# Antibody replacements against an Oligoflexus copper-binding protein

The binder, an antibody Fv, covers a patch of strands and neighbouring loops on a plastocyanin/azurin family copper-binding protein from Oligoflexus. The patch mixes hydrophobic side chains with glutamines and basic residues and extends to a proline-rich tail.

Target sequence: MKTFLMTLSVCFAAGNLFTSAVGHGKPNREIHHVRIKNMVFEPALLQAKAGDMIQWTNEDIVPHTATGPNFDSGPIAPGVTWTVTLNEAGIIAYKCSYHPTMVARVQVSPPSK

Starting design: VH: EVKLHQSGAELVNPGASVKISCKAPGYTFTGYFMEWVKQRPGHGLEWIGEIVPDFGFTNYNEKFKDKATFTADTSSNTAYMQLSSLTSDDSAVYYCAKLGFKYWGQGTTVTVSS VL: DIELTQSPSSMYASLGERVTITCKASQDIKKNLNWFQQKPGKSPKTLIYHADHLKDGVPSRFSGSGSGQDYSLIISSLEFEDMGIYYCLQQFTTRPTFGGGTKLELK

In silico complex, binder last:
């Protein structure tokens, strides 16, 4: 029953490791970090699994977006972080809508068998 | 199901150029990669490169960077590959593919005559 | 570039036989491997994606397995329409590469 504990908890600052979820396997949803710096997404190619999250952090002094077919951050101000969950397997492109040459790709694998 | 429709066969002279089209459904066209592949008889499959049509982003195999040019027309959901300075080595079947090569076009045969 | 080495390059097999075709990558590609079938005069047809996921509409006698550098396509019981050339492809990097192909012929 329970189970989808959305884990708001920043309070997890803790930090380490103890899953609060139940079950036999672990809740192995990863958070992938992408830096936005020097007018590029770093890394420009991300390997992820369905259910993982991407967290962009804008380290430039101008605003950027992360805009793809299924998500759009809107402005990510300097120093701000934006996060999305990757729900579908597939290969998608995304860009900064202010700077069209800033393009990246995410390869989302299906869940493990 | 994603259906990709390519333009018809081309017979061209050496040194000329040819432009191949590939039309995809609109829901898979913008924001997704279109791949281009070459197959010569007996030589297997070679990846030429890719385009994200609405971004204008291209990524070419170094071997083909001076041979192939990708463009797209989002209003017609059609991608194009132009091959320039044709030689007999360019005689091949060319395919478009989408969604990580999950769906393939029917192929376009280019024959470079002498 | 990531090289994919397919084995065998060609083979003969009998109807009903279990057929295994292998694809070895020059590095770990984390299951980013697809399998295609191509019949004469036709475009490639996707069988398997992400190493072991069967594409909808492909007969269940086809399966894929593997991880790391070593991958296999298996036909559990060969049928006449399975004759053709089989290719693997990796998409682990932004520069996909294909295996050299395996021609499967009826004995």
């Amino acid at each position: 029953m329970k189970t989808f504990l959305m884990t708001l908890s920043v309070c997890f600052a803790a930090g380490n490791l103890f899953t609060s979820a139940v079950g036999h396997g672990k809740p192995n949803r990863e958070i992938h970090h992408v830096r936005i710096k020097n007018m590029v997404f770093e890394p420009a190619l991300l390997q992820a699994k369905a259910g993982d999250m991407i967290q962009w952090t804008n380290e430039d002094i101008v605003p950027h977006t992360a805009t793809g077919p299924n998500f759009d951050s809107g402005p990510i101000a300097p120093g701000v972080t934006w996060t999305v969950t990757l729900n579908e397997a597939g290969i998608i492109a995304y860009k900064c809508s202010y700077h069209p040459t800033m393009v990246a790709r995410v390869q989302v694998s299906p869940p493990s068998k | 199901e994603v259906k990709l429709h390519q333009s018809g066969a081309e017979l061209v002279n050496p040194g000329a150029s040819v432009k191949i089209s590939c039309k995809a459904p609109g829901y898979t066209f913008t924001g997704y990669f279109m791949e281009w592949v070459k197959q010569r008889p007996g030589h297997g499959l070679e990846w030429i490169g890719e385009i994200v049509p609405d971004f204008g982003f291209t990524n070419y195999n170094e071997k083909f960077k001076d041979k192939a040019t990708f463009t797209a027309d989002t209003s017609s959901n059609t991608a194009y590959m132009q091959l320039s300075s044709l030689t007999s080595d360019d005689s091949a079947v060319y395919y478009c593919a989408k969604l990580g090569f999950k769906y393939w076009g029917q192929g376009t045969t280019v024959t470079v005559s002498s | 570039d990531i090289e994919l080495t397919q084995s065998p390059s060609s083979m003969y097999a009998s109807l009903g036989e279990r057929v295994t075709i292998t694809c070895k990558a020059s590095q770990d590609i984390k299951k980013n491997l697809n399998w295609f079938q191509q019949k004469p005069g036709k475009s490639p047809k996707t069988l398997i994606y992400h190493a072991d996921h069967l594409k909808d509409g492909v007969p269940s006698r086809f399966s894929g397995s593997g991880s790391g550098q070593d991958y296999s396509l298996i036909i559990s019981s060969l049928e006449f329409e399975d004759m053709g050339i089989y290719y693997c492809l990796q998409q682990f990097t932004t520069r996909p590469t294909f295996g050299g192909g395996t021609k499967l012929e009826l004995k």

All structures and binding changes here are computed predictions, not observations. Heavy- and light-chain residues carry the prefixes H: and L:, and target residues carry none. Numbering runs sequentially along each chain. Each variant is built from and compared with the parent, the best design so far.

## 1. L:H53Y/L:T94I

L:His53 in CDR-L2 lies against Pro110 and Lys113, while L:Thr94 in CDR-L3 meets Arg105. The variant is predicted to bind more tightly and becomes the parent. L:Tyr53 keeps the histidine's contacts and adds a hydrogen bond to the Pro111 backbone, and L:Ile94 finds a hydrophobic partner in Leu45. Either could explain the gain.

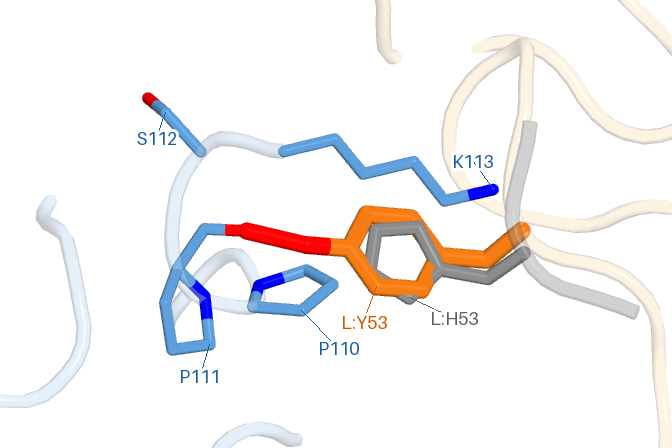
L:H53Y beside Pro110, Pro111 and Lys113, with the old side chain gray, the new one orange and target residues blue. Here and below, any dashes link polar atoms that lie close in one sampled model; only those that persist from model to model count as bonds in the text.

## 2. H:G31S/H:Y32L

In CDR-H1, H:Gly31 forms a backbone-to-backbone hydrogen bond with Ala93, and H:Tyr32 rests on Pro69 and Ile92. This pair scores far below the parent and yields no reliable binding arrangement. Serine may restrict a backbone that needs glycine's freedom, or leucine may fit less well than the flat ring.

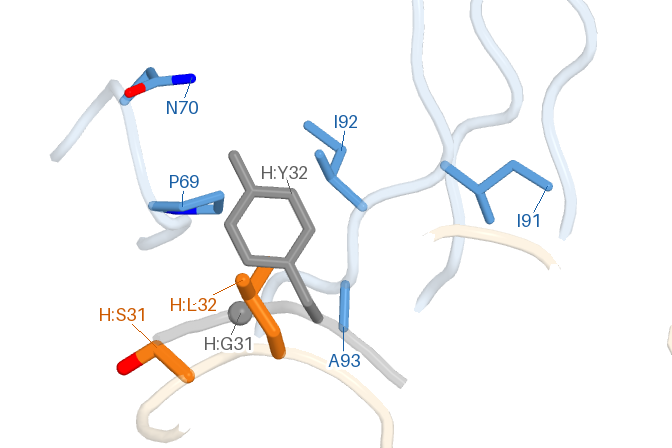
H:G31S/H:Y32L laid onto the parent's pose near Pro69, Ile92 and Ala93.

## 3. L:F92W

L:Phe92 in CDR-L3 leans on Gln47 and shares a backbone hydrogen bond with it. Tryptophan is predicted to be harmless but no better, so the parent stays. Both interactions persist, and L:Asp52 gains contact with Lys113. The larger ring apparently finds nothing more to grip.

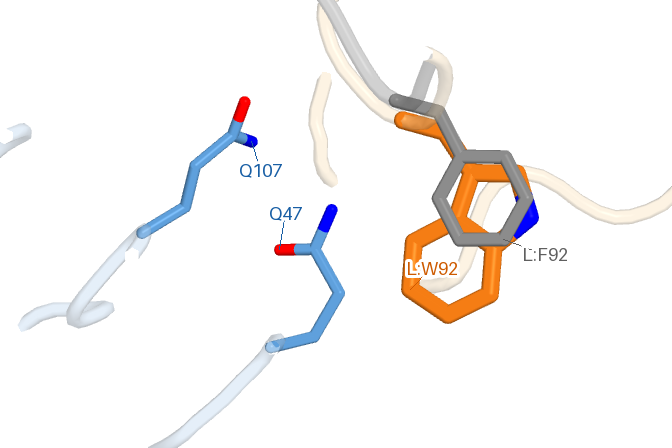
L:F92W near Gln47 and Gln107.

## 4. H:T30N/H:V52A

H:Thr30 in CDR-H1 only grazes Pro69, whereas H:Val52 in CDR-H2 sits against Ala93. Together the replacements are predicted to weaken binding greatly. The complex cannot be placed with confidence. Losing valine's methyl groups might leave a gap over Ala93, though the asparagine could also contribute.

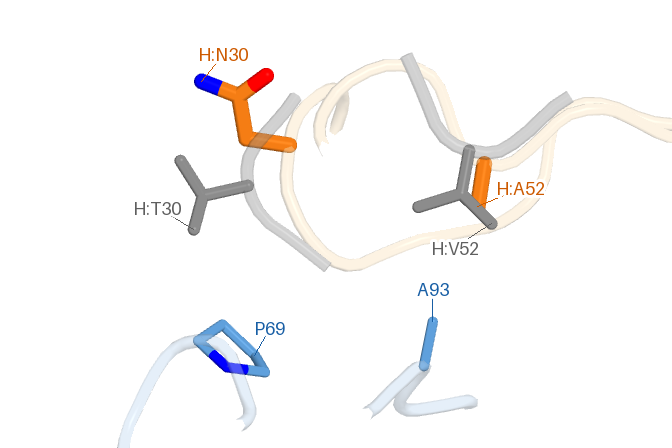
H:T30N/H:V52A near Pro69 and Ala93.

## 5. L:Y49E/L:F92A

The framework residue L:Tyr49 contacts Pro110, and L:Phe92 lies against Gln47. The variant scores above the parent, and both replacements carry forward. L:Glu49 just brushes Pro110, and L:Ala92 only skims Leu45 and Gln47. H:Tyr32 gains a hydrogen bond to Asn70, while L:Tyr53 loses its bond to Pro111. These contacts do not readily explain the gain, but the two rings appear dispensable.

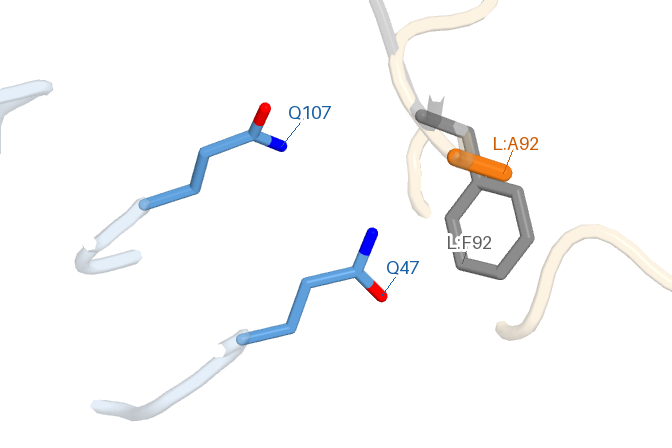
L:F92A near Gln47 and Gln107.

## 6. H:F57L/L:E49Y

H:Phe57 in CDR-H2 covers Val103, and L:Glu49 has only marginal contact with Pro110. With leucine and the restored tyrosine, the design is predicted to bind much more weakly, and its position becomes uncertain. Earlier parents accommodate L:Tyr49, so suspicion falls on losing the heavy-chain ring, although that replacement is not tested alone.

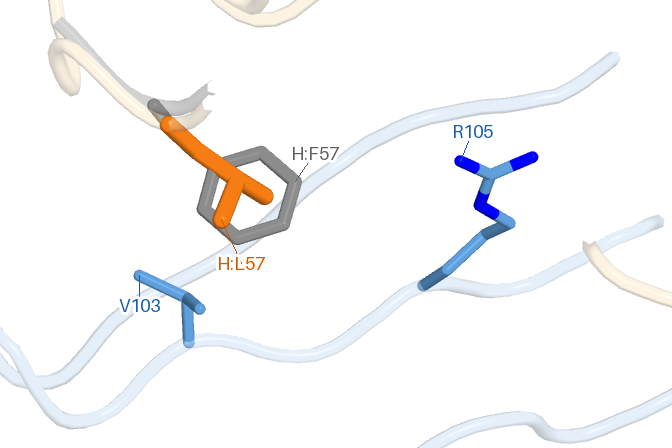
H:F57L near Val103 and Arg105.

## 7. H:F33I/L:H50Y

H:Phe33 in CDR-H1 spans Ile91, Ile92, Ala93 and Arg105, while L:His50 in CDR-L2 touches Ser109. The combination is predicted to be very harmful. No dependable pose emerges. A branched isoleucine may cover this broad patch poorly, but its effect cannot be separated from the tyrosine's.

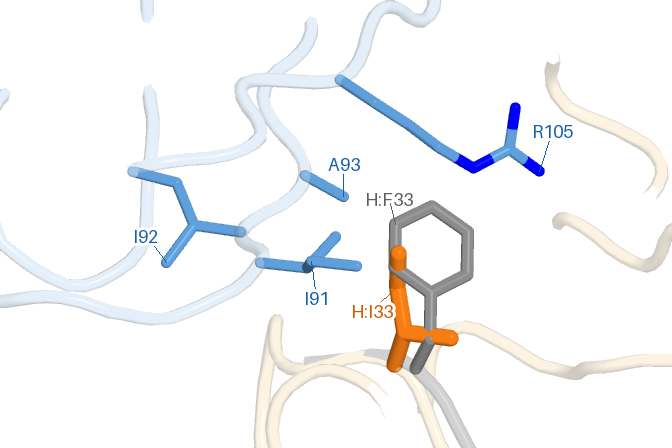
H:F33I near Ile91, Ile92, Ala93 and Arg105.

## 8. H:G100A/L:H50I

H:Gly100 in CDR-H3 makes glancing contact with Ile91, and L:His50 adjoins Ser109. The variant scores far below the parent, with no trustworthy docking. The added methyl might crowd the heavy-chain loop, or isoleucine might suit the polar serine poorly.

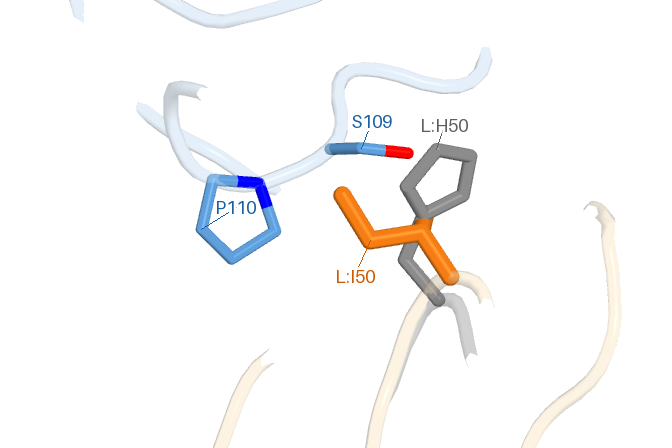
L:H50I near Ser109 and Pro110.

## 9. L:N32W

L:Asn32 in CDR-L1 hardly reaches Gln47 and Gln107. Tryptophan is predicted to strengthen binding greatly, making this the new parent. L:Trp32 hydrogen-bonds to Gln47 and lies across Gln47, Gln107, Val108 and Ser109. The indole probably fills unused space while offering a polar NH to the glutamine. The gain comes despite losing the H:Tyr32 bond to Asn70 and a contact between L:Ile94 and Arg105.

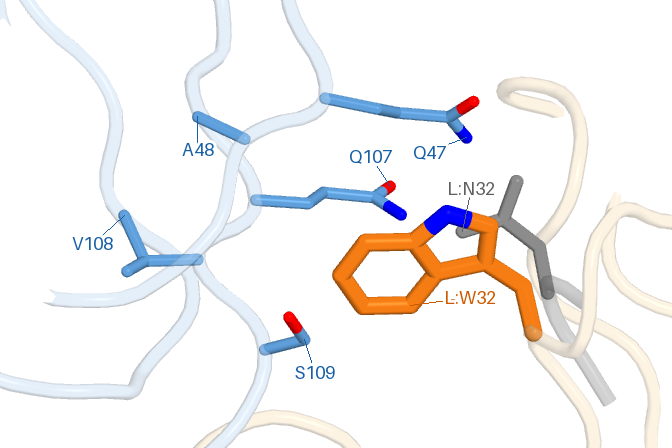
L:N32W among Gln47, Gln107, Val108 and Ser109.

## 10. H:V52A/H:G56D

H:Val52 rests on Ala93, while H:Gly56, also in CDR-H2, has no persistent target contact. Binding is predicted to weaken sharply. H:Ala52 scarcely reaches Ala93 and H:Asp56 finds no steady partner, although H:Asp54 gains a backbone hydrogen bond with Lys95 and L:Ile94 regains Arg105. Both variants containing H:V52A fare badly, suggesting that valine's bulk matters, but replacing the glycine could also strain the loop.

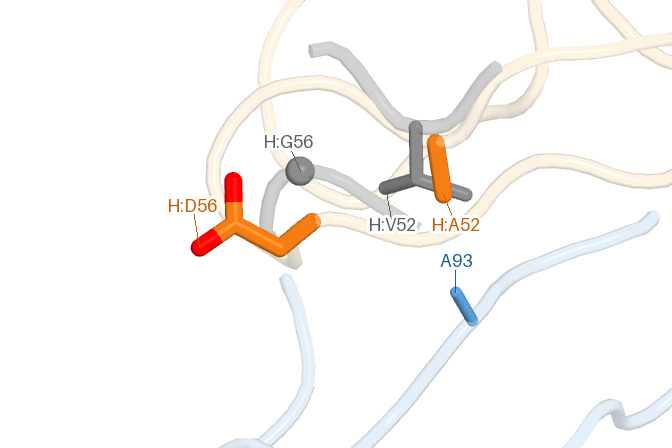
H:V52A/H:G56D with Ala93.

## 11. L:W32Y

L:Trp32 hydrogen-bonds to Gln47 and covers the strand from Gln107 to Ser109. The tyrosine variant is predicted to bind more weakly. It still contacts Gln47 and Gln107, and L:Ile94 regains Arg105, but the hydrogen bond and the reach to Val108 and Ser109 disappear. The indole's size and NH position therefore seem to matter beyond aromatic character alone.

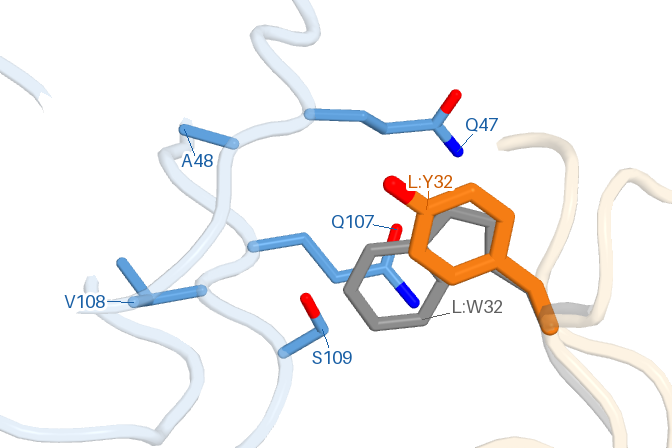
L:W32Y among Gln47, Gln107, Val108 and Ser109.

## 12. H:E50W/L:H50L

H:Glu50 in CDR-H2 forms a salt bridge with Arg105, and L:His50 now contacts Ser109 and Pro110. This variant falls far below the parent in score. H:Trp50 only grazes Arg105, and L:Leu50 keeps just Ser109. H:Glu35 takes up a salt bridge with the arginine and H:Phe57 reaches Thr101, but H:Phe33 loses Ile91 and L:Trp32 loses Val108. Swapping a matched charge for a bulky ring plausibly unsettles the interface, though the leucine may share responsibility.

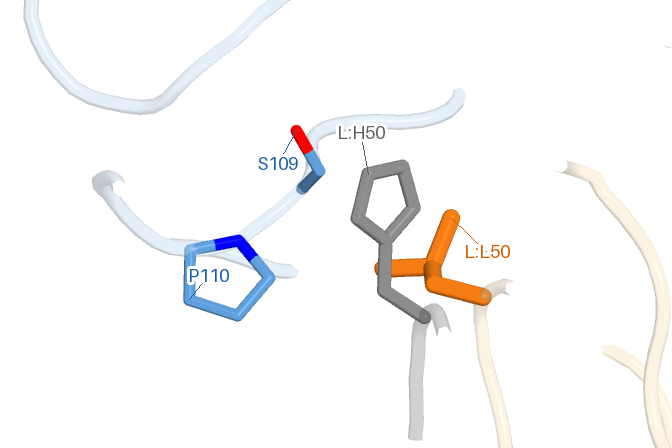
L:H50L near Ser109 and Pro110.

## 13. H:G31P

H:Gly31 pairs its backbone with that of Ala93. Proline is predicted to be very harmful. It contacts Pro69, but the hydrogen bond is gone. Its ring restricts the backbone and probably keeps the loop from lining up with the target strand.

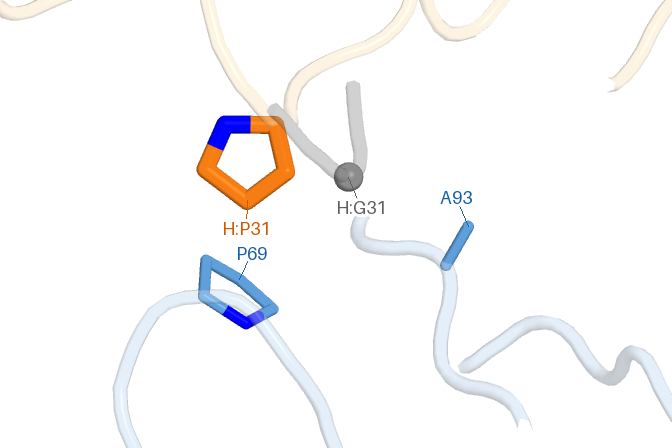
H:G31P near Pro69 and Ala93.

## 14. H:F33L/L:H50Y

H:Phe33 covers Ile91 through Ala93 and Arg105, and L:His50 meets Ser109 and Pro110. The pair is predicted to weaken binding. L:Tyr50 preserves the histidine's contacts and L:Ile94 regains Arg105. However, H:Leu33 only brushes Ile91 and Arg105, and the H:Gly31 bond to Ala93 is lost. This points toward the missing phenyl ring, which may help hold CDR-H1 against the strand.

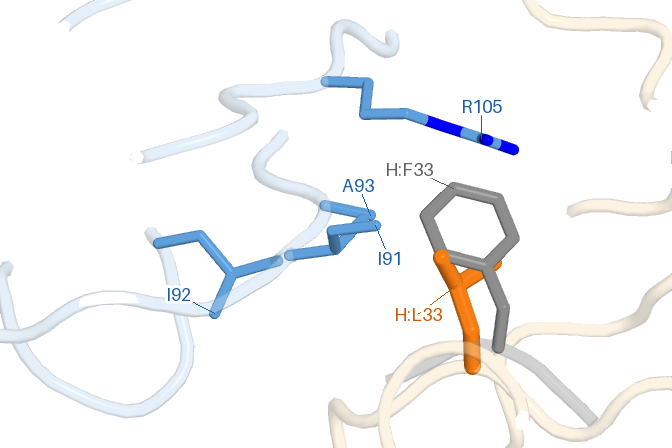
H:F33L near Ile91, Ile92, Ala93 and Arg105.

## 15. H:F33M/H:D54Q

H:Phe33 bridges the Ile91 to Ala93 stretch and Arg105, while H:Asp54 in CDR-H2 lightly touches Lys95. The design is predicted to bind far more weakly. H:Met33 retains only Arg105, and H:Gln54 skims Pro69. The H:Gly31 hydrogen bond again disappears and H:Phe55 loses Val103, though L:Ile94 regains Arg105. Flexible methionine seems a poor substitute for the ring, and removing a negative charge near Lys95 may add to the cost.

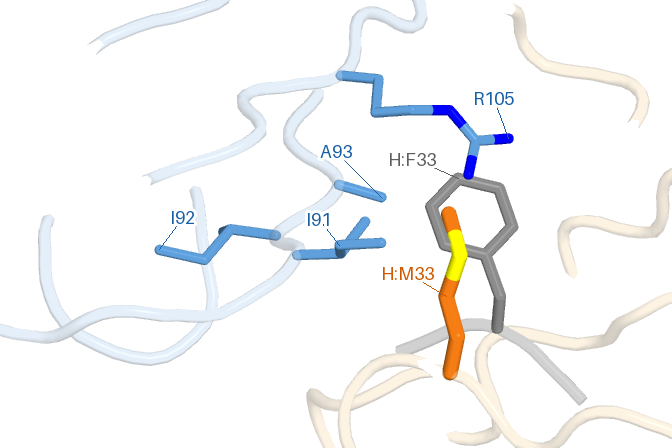
H:F33M near Ile91, Ile92, Ala93 and Arg105.

## 16. H:Y32P

H:Tyr32 lies against Pro69 and Ile92. With proline here, the variant scores below the parent. H:Pro32 makes only faint contact with Ile91, H:Phe33 loses Ile92, and H:Gly31 no longer bonds to Ala93. Proline likely both removes useful surface and distorts the loop.

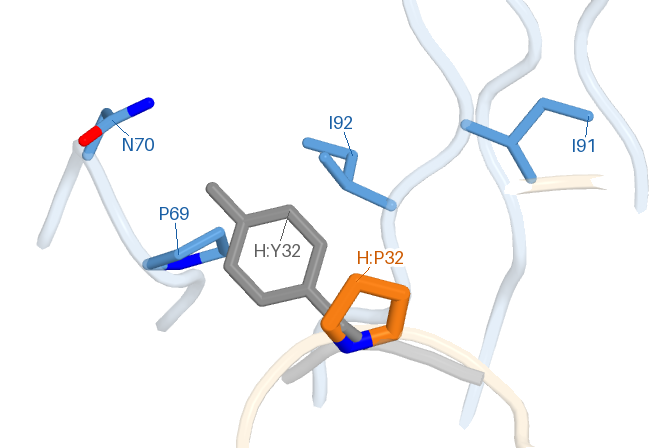
H:Y32P near Pro69, Ile91 and Ile92.

## 17. L:D52Y

L:Asp52 in CDR-L2 has only slight contact with Lys113. The replacement leaves predicted binding about the same, and the parent is kept. L:Tyr52 makes no lasting target contact, suggesting that this peripheral position contributes little.

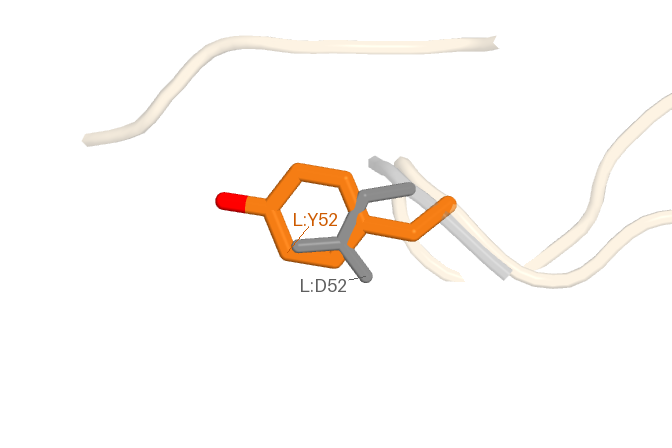
L:D52Y, with no target residue close enough to be drawn.

## 18. H:G31R/H:F55L

H:Gly31 bonds to Ala93, and H:Phe55 in CDR-H2 spreads over Ala93, Tyr94, Lys95 and Val103. The variant is predicted to bind much more weakly. H:Arg31 keeps the backbone bond, adds one to the Gly68 backbone and touches Pro69, but brings positive charge close to Lys95. H:Leu55 retains only Lys95 and Val103. Repulsion, reduced coverage or both may outweigh the new contacts.

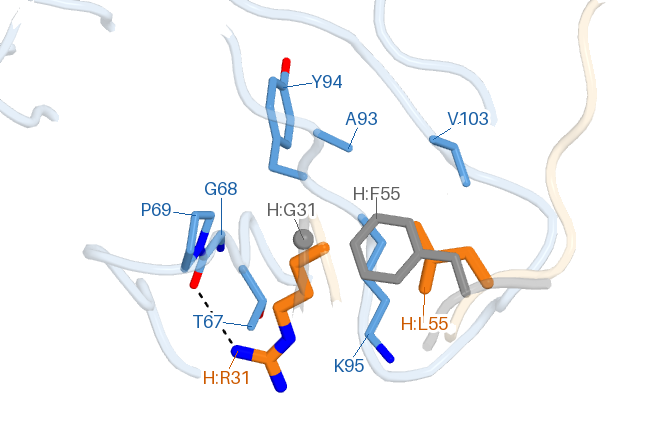
H:G31R/H:F55L near Gly68, Pro69, Ala93, Lys95 and Val103.

## The resulting design

Variant 9 is the best overall, carrying L:N32W/L:Y49E/L:H53Y/L:F92A/L:T94I with an unchanged heavy chain. It is predicted to bind far more tightly than the starting design, with a confidently modelled interface.

Final sequence: VH: EVKLHQSGAELVNPGASVKISCKAPGYTFTGYFMEWVKQRPGHGLEWIGEIVPDFGFTNYNEKFKDKATFTADTSSNTAYMQLSSLTSDDSAVYYCAKLGFKYWGQGTTVTVSS VL: DIELTQSPSSMYASLGERVTITCKASQDIKKWLNWFQQKPGKSPKTLIEHADYLKDGVPSRFSGSGSGQDYSLIISSLEFEDMGIYYCLQQATIRPTFGGGTKLELK

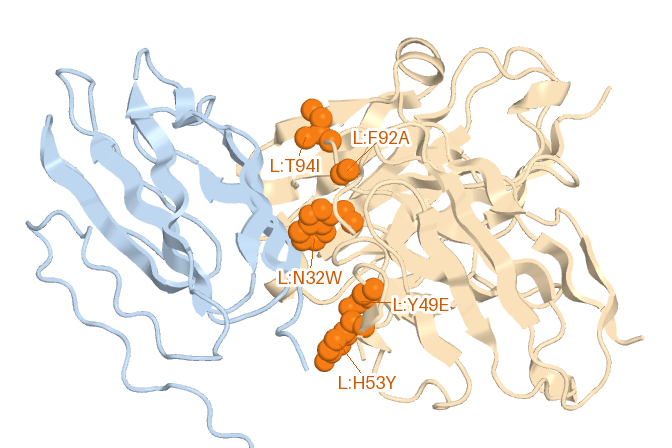
The final complex, with the target pale blue, the binder pale orange and side chains that differ from the start as orange spheres.

## What this target wants

The predictions favor keeping the heavy chain's hold on the strands around Ala93 and Arg105. H:Gly31 supplies backbone pairing, H:Val52 supplies compact hydrophobic bulk, and H:Glu50 matches the arginine's charge. Aromatic rings at H:Tyr32, H:Phe33, H:Phe55 and H:Phe57 cover the surrounding surface. Most of this evidence comes from paired replacements, so individual contributions remain uncertain.

On the light chain, the clearest predicted preference is L:Trp32, whose large ring and hydrogen-bond donor suit the surface between Gln47 and Ser109. L:His50 and L:Tyr53 meet the start of the tail, while L:Gln91 and L:Ala92 form backbone hydrogen bonds with Gln107 and Gln47. Extra bulk in place of L:Phe92 or L:Asp52 brings no predicted benefit.

The predictions argue against proline in place of H:Gly31 or H:Tyr32. More tentatively, they disfavor aliphatic substitutes for the heavy-chain rings, shrinking H:Val52, removing the charge of H:Glu50, and placing positive charge near Lys95.